Engineer: The target is a HicA family toxin from a type II toxin-antitoxin system of Micrococcales, possibly just one domain of it. The site is mainly a loop and the end of a helix.

Target sequence: MKEAKRGEVEKFLREQGYSVASDKGDHTKWSKPGARSIPLPRHNRISPGVLRSIEKVIGHLPEEWK

Starting antibody Fv: VH: QVQLQQSGTELMRPGASVKISCKAFGYTFTRYRINWMKQRPGQGLDWIGYIVPRTGFSTNNRKFKGKATLTVDRSSSTAYMELSSLTSEDSAVYYCARFDSRLAHLAYWGQGTLVTVSA VL: DIVLTQSPTYLAVSLGQRATISCRASESLLHNGYNYLHWYQQKPGQPPKLLIYRASNLESGIPARFSGSGSRTDFTLTINPVETDDVATYYCQQSRVERQTFGSGTKLEIK

A model of the two together, with the target as the first chain:
């Protein structure tokens, strides 16, 4: 699992039907109907650990991050 | 044709545990979440939780935390729900249903599994 | 939790007449232009059957005499004309959020 740019992760989340539900504190909360919300750190790069957490909830990630 | 087949009626004693199966047919099992619902006789529906078959991630309604455990066996395209520490309050019909993540609806339901817990 | 309040609890309607069932949500079900409110029919001994998804979309195979309307917090299921096959309990359900909830149900009878 590779590190990814925040902008690319946000683009992926939008493609999966997520939208920003709140933008407070150290994380932006992304929500989708009927699904577990995803907290995204404010860092410009998103760590492999965070990407694995996203994959668990969504069920997949782009192959270029793996 | 999409189909979910659940295991049969369970007659249980208080304090026991039971594991209900939900076998999927006619679609790629790992592409859709499985939701579970409880319905007591003559009552409405309670959402228990869901599981993501590809990753095993699950979440439960707080009402069922510690009561229901959701798992999958990907090789057999089967979802499971285990109910622990059974009481008479657990007597109900339990349904599995396939969740469409695009439309966020439940179009395909199992036939239901009756669990009866007798004192 | 998003509470769904259905009314009436019991509804008796003559054959050929219109039945109207209401569902009110404790908060808006709108997300990205769609209302995540669904309607189900349930007959004794059977699982729920999806009738209407996202407030107003008729599910494949469901007769056109079923229709849904409403937005945000106020939703209606309409059956017109009512037929004998419609004797059942009807539930609304929301999936705007992870913790999904169902209305308490409306039992339709023929008078």
């Amino acid at each position: 699992m590779k590190e990814a740019k925040r902008g690319e992760v946000e683009k992926f989340l939008r493609e999966q039907g997520y939208s920003v539900a709140s933008d407070k504190g150290d994380h932006t909360k992304w929500s989708k109907p009927g699904a577990r919300s995803i907290p995204l750190p404010r860092h410009n790069r998103i760590s492999p650990g965070v990407l694995r957490s996203i994959e668990k909830v969504i069920g997949h990630l782009p192959e270029e991050w793996k | 044709q999409v189909q979910l087949q659940q295991s049969g009626t369970e007659l249980m004693r208080p304090g026991a545990s039971v594991k209900i199966s939900c076998k999927a047919f006619g679609y790629t099992f790992t592409r859709y979440r499985i939701n579970w619902m409880k319905q007591r006789p003559g009552q409405g529906l309670d959402w228990i939780g869901y599981i993501v078959p590809r990753t095993g991630f699950s979440t439960n309604n707080r009402k069922f935390k510690g009561k229901a455990t959701l798992t999958v066996d990907r090789s057999s395209s089967t979802a499971y729900m285990e109910l622990s520490s059974l009481t008479s309050e657990d007597s109900a019909v339990y349904y599995c249903a396939r969740f469409d993540s695009r439309l966020a609806h439940l179009a395909y339901w199992g036939q239901g599994t009756l669990v009866t817990v007798s004192a | 939790d998003i509470v769904l309040t259905q009314s009436p609890t019991y509804l008796a309607v003559s054959l050929g007449q219109r039945a109207t069932i209401s569902c009110r949500a404790s908060e808006s079900l709108l997300h990205n232009g769609y209302n995540y409110l669904h309607w189900y029919q349930q007959k004794p001994g059977q699982p729920p059957k999806l009738l209407i998804y996202r407030a107003s979309n008729l599910e494949s195979g469901i007769p056109a005499r079923f229709s849904g309307s409403g937005s945000r917090t106020d939703f209606t299921l309409t059956i017109n004309p009512v037929e004998t096959d419609d004797v059942a309990t009807y539930y609304c359900q929301q999936s705007r959020v992870e913790r999904q909830t169902f209305g308490s149900g409306t039992k339709l009878e023929i008078k």

Analyst: Numbering is sequential along each chain, with HC for heavy and LC for light. The target loop runs from Lys32 to Arg36, and the helix ends with Glu55 to Ile58. All structures and binding effects here are model predictions, and experiments could disagree.

Engineer: Does LC Y36M favour binding or disfavour it?

Analyst: It is predicted to disfavour it strongly. LC Tyr36, in CDR-L1, rests against target Pro33, and methionine yields no reliable pose. Aromatic faces stack well on proline, which a flexible chain probably cannot imitate.

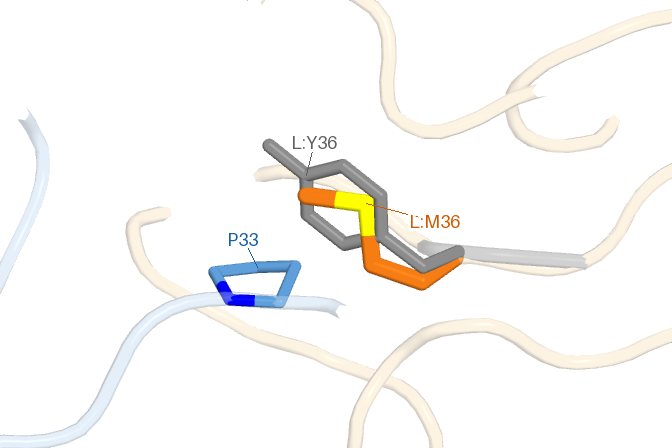
LC Y36M overlaid on the earlier pose near target Pro33, with the old side chain gray, the new one orange and target residues blue. Each close-up shows one of several predicted models, with close polar atoms joined by dashes; a bond that most other predictions lack is treated as absent in the text.

Engineer: Does HC F99K gain or lose affinity?

Analyst: It loses much of its predicted affinity. HC Phe99, in CDR-H3, lies against target Gly34, where the lack of a side chain lets a ring approach the backbone. Lysine gives no dependable pose, perhaps because it puts charge into a close fit.

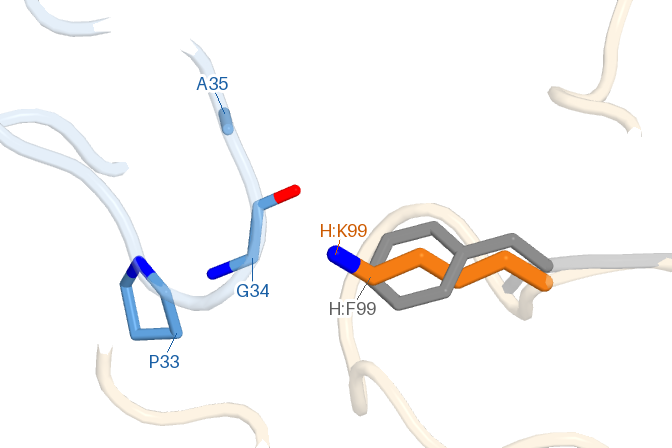
HC F99K overlaid on the earlier pose near target Pro33, Gly34 and Ala35.

Engineer: How would you classify binding with HC S101E?

Analyst: Increased, by prediction, making this the current lead. The CDR-H3 serine only grazes target Lys32, whereas glutamate forms a salt bridge and a backbone hydrogen bond with it. That apparently outweighs HC Arg33 now sitting near the same positive charge.

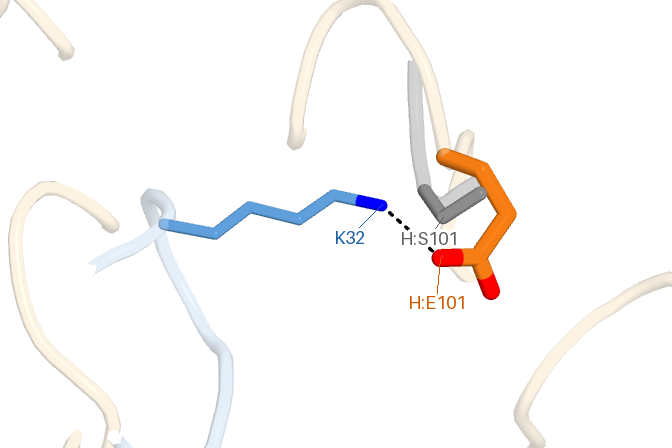
HC S101E beside target Lys32.

Engineer: Is HC F99A a poorer binder than the current lead?

Analyst: Yes, far poorer as modelled. Alanine loses the Gly34 contact. The Lys32 salt bridge also goes, as does the packing of HC Arg33 on target Ala35 and HC Ala104 on target Pro33. The ring seems to support its neighbours.

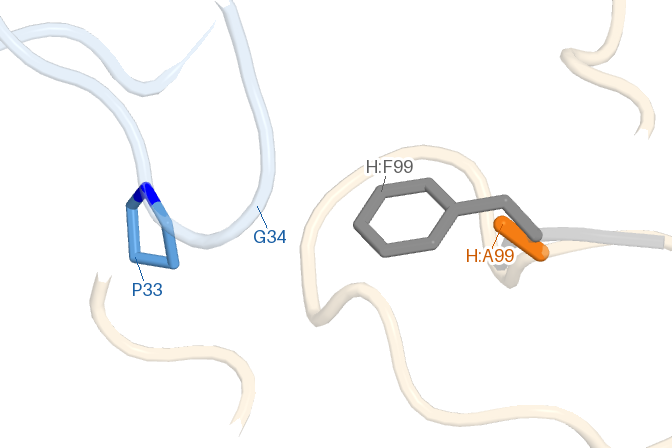
HC F99A near target Pro33 and Gly34.

Engineer: Does LC R96E help or hinder?

Analyst: It hinders badly in the prediction, leaving no credible pose. LC Arg96, in CDR-L3, only brushes target Lys32, Pro33 and Gly34, so its contacts do not explain the cost of reversing its charge.

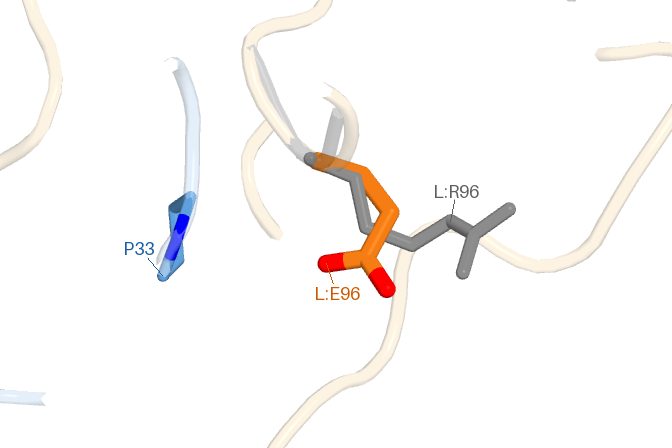
LC R96E overlaid on the earlier pose near target Pro33.

Engineer: Does HC F57W gain or lose affinity?

Analyst: It gains predicted affinity and becomes the current lead. Both rings at this CDR-H2 position pack against target Arg36, Lys56 and Val57. Tryptophan's broader face plausibly covers more of the valine and the long basic side chains.

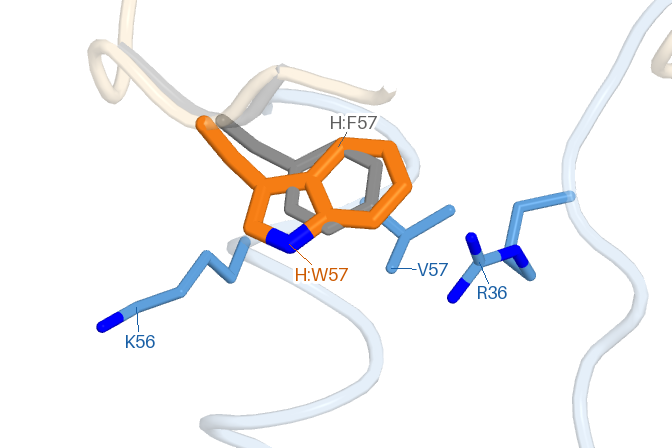
HC F57W with target Arg36, Lys56 and Val57.

Engineer: How would you classify binding with LC Y36G?

Analyst: Sharply decreased in the model, with no trustworthy pose. Glycine removes the ring that meets Pro33. Together with the methionine result, this suggests the proline needs an aromatic partner.

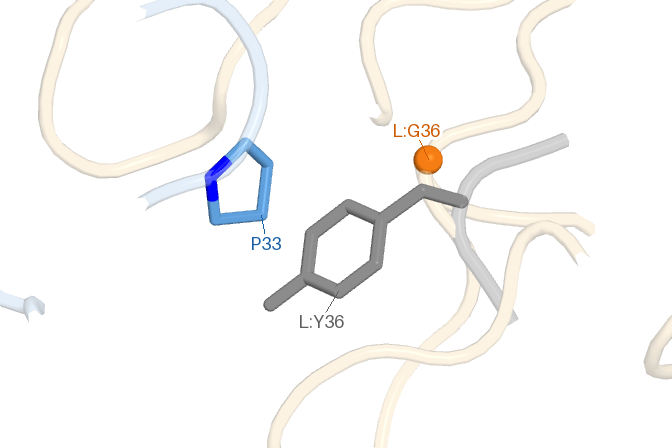
LC Y36G near target Pro33.

Engineer: Is HC Y50N/R54I/F99G with LC Y36S a poorer binder?

Analyst: Yes, it is expected to be much poorer, and no convincing pose emerges. In CDR-H2 of the current lead, HC Tyr50 packs on target Ala35 and hydrogen-bonds to the Arg36 backbone, while HC Arg54 touches target Gly59. The rings on Gly34 and Pro33 disappear too, so no single substitution can be blamed.

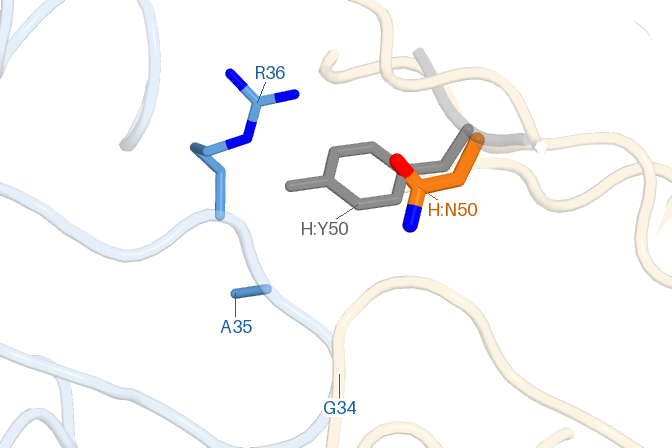
HC Y50N overlaid on the earlier pose near target Gly34, Ala35 and Arg36.

Engineer: Does HC T59Q favour binding or disfavour it?

Analyst: The prediction disfavours it. HC Thr59, in CDR-H2, hydrogen-bonds to target Arg36. Glutamine keeps such a bond and adds packing, but HC Tyr50 loses contact with Ala35. The longer side chain may disturb the neighbouring fit.

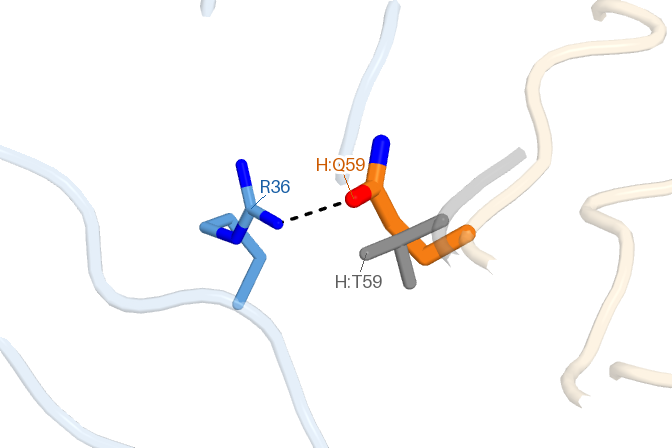
HC T59Q beside target Arg36.

Engineer: Does HC Y50F/T55Q/W57E with LC S95M gain or lose affinity?

Analyst: It loses heavily in computed affinity and has no reliable pose. The hydroxyl of HC Tyr50 and the ring of HC Trp57 are gone. Also replaced are HC Thr55 in CDR-H2, which hydrogen-bonds to the target Lys56 backbone, and LC Ser95 in CDR-L3, which pairs backbone to backbone with Gly34. Their effects cannot be separated.

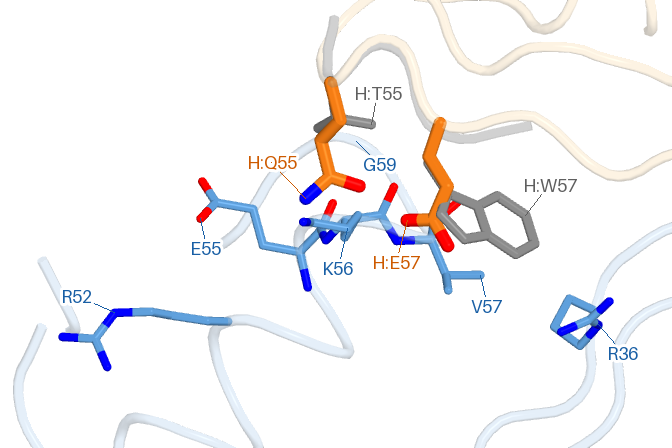
HC T55Q/W57E overlaid on the earlier pose near target Arg36, Arg52, Glu55, Lys56, Val57 and Gly59.

Engineer: How would you classify binding with HC R33Y/E101S and LC L30I/R99A?

Analyst: Increased, as predicted, and all four carry into the current lead. HC Arg33, in CDR-H1, bonds to the Gly34 backbone and packs on Ala35, but sits near positive Lys32. Tyrosine instead packs on target Ile58 and hydrogen-bonds to its backbone. Returning to HC Ser101 gives up the salt bridge, and HC Arg54 now lies near target Lys66, a like charge. Neither LC position, in CDR-L1 and CDR-L3, makes steady target contact before or after. Tyrosine is a plausible contributor, but its effect is not isolated.

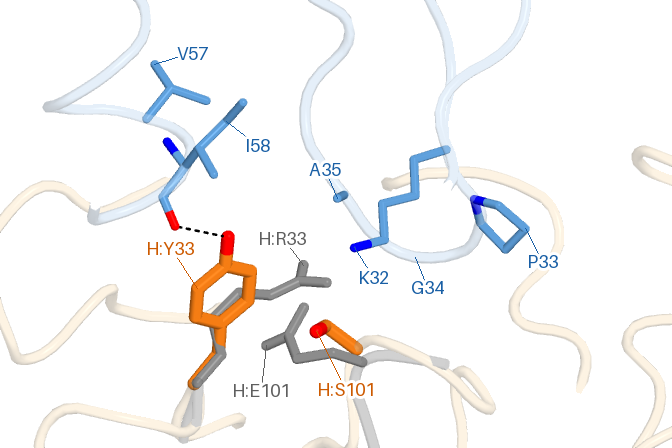
HC R33Y/E101S with target Lys32, Pro33, Gly34, Ala35, Val57 and Ile58.

Engineer: Is HC T55E a poorer binder?

Analyst: Yes, far poorer by prediction. Threonine packs on target Lys56 and Gly59 and bonds to the Lys56 backbone. Glutamate trades that bond for a salt bridge with target Arg52, but approaches the like charge of target Glu55, and HC Tyr33 stops packing on Ile58. The bridge apparently cannot repay those costs.

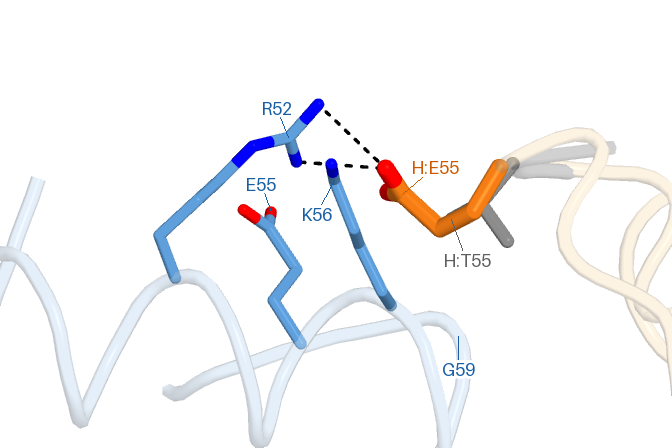
HC T55E with target Arg52, Glu55, Lys56 and Gly59.

Engineer: Does HC F99S help or hinder?

Analyst: It greatly hinders modelled binding. Serine has no steady target contact, and the antibody adopts a different pose. The phenylalanine on Gly34 may help fix its orientation.

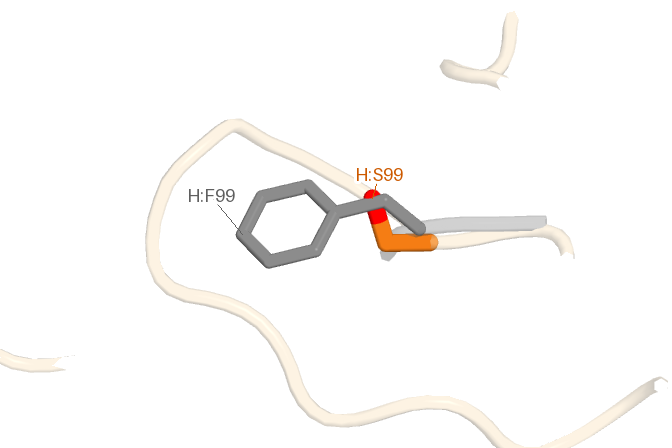
HC F99S with the earlier binder overlaid on the new pose, and no target residue close enough to draw.

Engineer: Does HC Y33F/W57F with LC E59Q/V97N gain or lose affinity?

Analyst: It loses predicted affinity. Lacking the hydroxyl, HC Phe33 drops the Ile58 hydrogen bond and only skims Ala35, Val57 and Ile58. HC Phe57 keeps the same partners but undoes an earlier gain. LC position 59, in CDR-L2, has no steady contact either way, while LC Asn97, in CDR-L3, turns valine's faint touch on Gly34 into a backbone hydrogen bond. The HC substitutions are likely causes, though neither is isolated here.

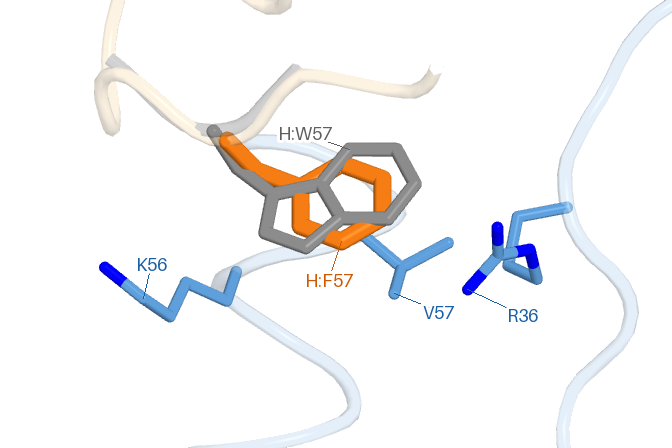
HC W57F with target Arg36, Lys56 and Val57.

Engineer: How would you classify binding with HC F99V?

Analyst: Greatly decreased in the model. Valine makes no lasting target contact. LC Gln100 now packs on Gly34, but HC Tyr33 loses both interactions with Ile58. Hydrophobicity alone seems insufficient without the ring's reach and flat shape.

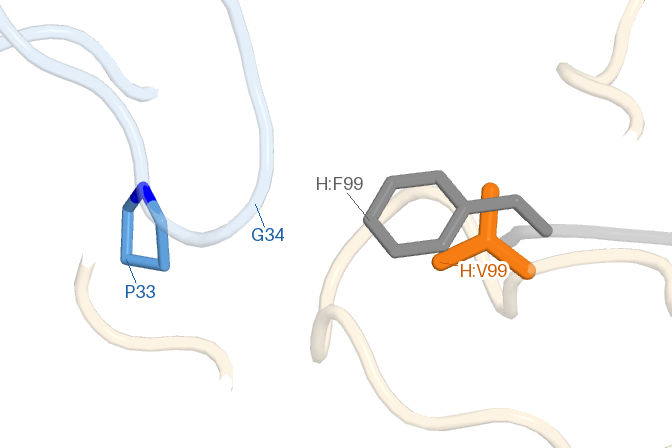
HC F99V near target Pro33 and Gly34.

Engineer: Is HC T55Y a poorer binder?

Analyst: Yes, it is predicted to be much poorer. Tyrosine still packs on Lys56 and Gly59, and adds packing and a hydrogen bond with target Glu55. Like glutamate, however, it loses the Lys56 backbone bond, suggesting that threonine's short reach is what suits the helix end.

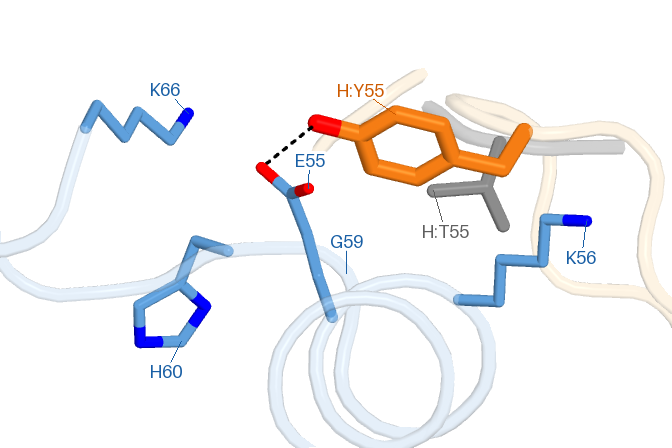
HC T55Y with target Glu55, Lys56, Gly59, His60 and Lys66.

Engineer: Does LC S95L favour binding or disfavour it?

Analyst: Neither, it seems from the prediction, so the current lead keeps serine. The hydrogen bond to Gly34 joins two backbones and survives with leucine, which probably explains the tolerance.

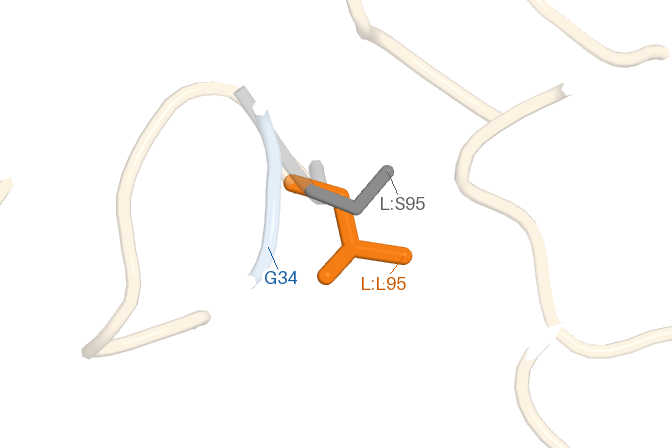
LC S95L beside target Gly34.

Engineer: Which candidate is best overall?

Analyst: The one carrying HC R33Y/F57W and LC L30I/R99A. It has a confidently modelled interface and is predicted to bind far better than the start.

Final sequence: VH: QVQLQQSGTELMRPGASVKISCKAFGYTFTRYYINWMKQRPGQGLDWIGYIVPRTGWSTNNRKFKGKATLTVDRSSSTAYMELSSLTSEDSAVYYCARFDSRLAHLAYWGQGTLVTVSA VL: DIVLTQSPTYLAVSLGQRATISCRASESLIHNGYNYLHWYQQKPGQPPKLLIYRASNLESGIPARFSGSGSRTDFTLTINPVETDDVATYYCQQSRVEAQTFGSGTKLEIK

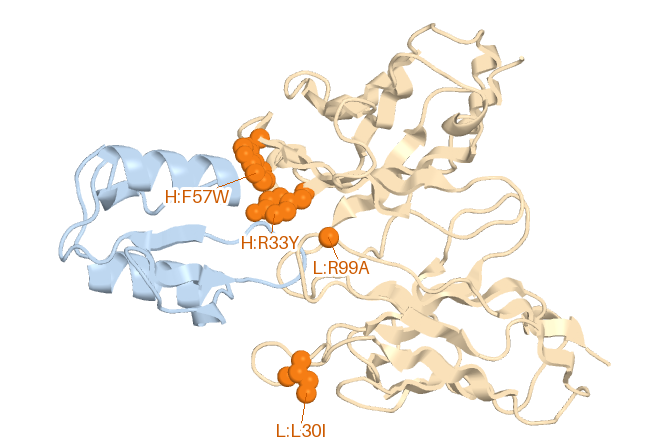
The final complex, with the target pale blue, the binder pale orange and side chains that differ from the start as orange spheres.

Engineer: What does this target want from a binder?

Analyst: The predictions favour aromatic rings around its loop: LC Tyr36 on Pro33, HC Phe99 on Gly34, and HC Tyr50 on Ala35 and the Arg36 backbone. Target Arg36 also takes a hydrogen bond from compact HC Thr59 and a salt bridge from LC Glu98. At the helix end, they favour a broad ring at HC 57, a short hydroxyl side chain at HC 55 and, less certainly, tyrosine at HC 33 to reach Ile58.

They disfavour removing the rings on Pro33 and Gly34, lengthening either threonine, or reversing the charge of LC Arg96. An acid facing Lys32 can help, though the best candidate does without it. Extra side-chain contacts appear to be a poor trade when they cost a hydrogen bond to the target's backbone.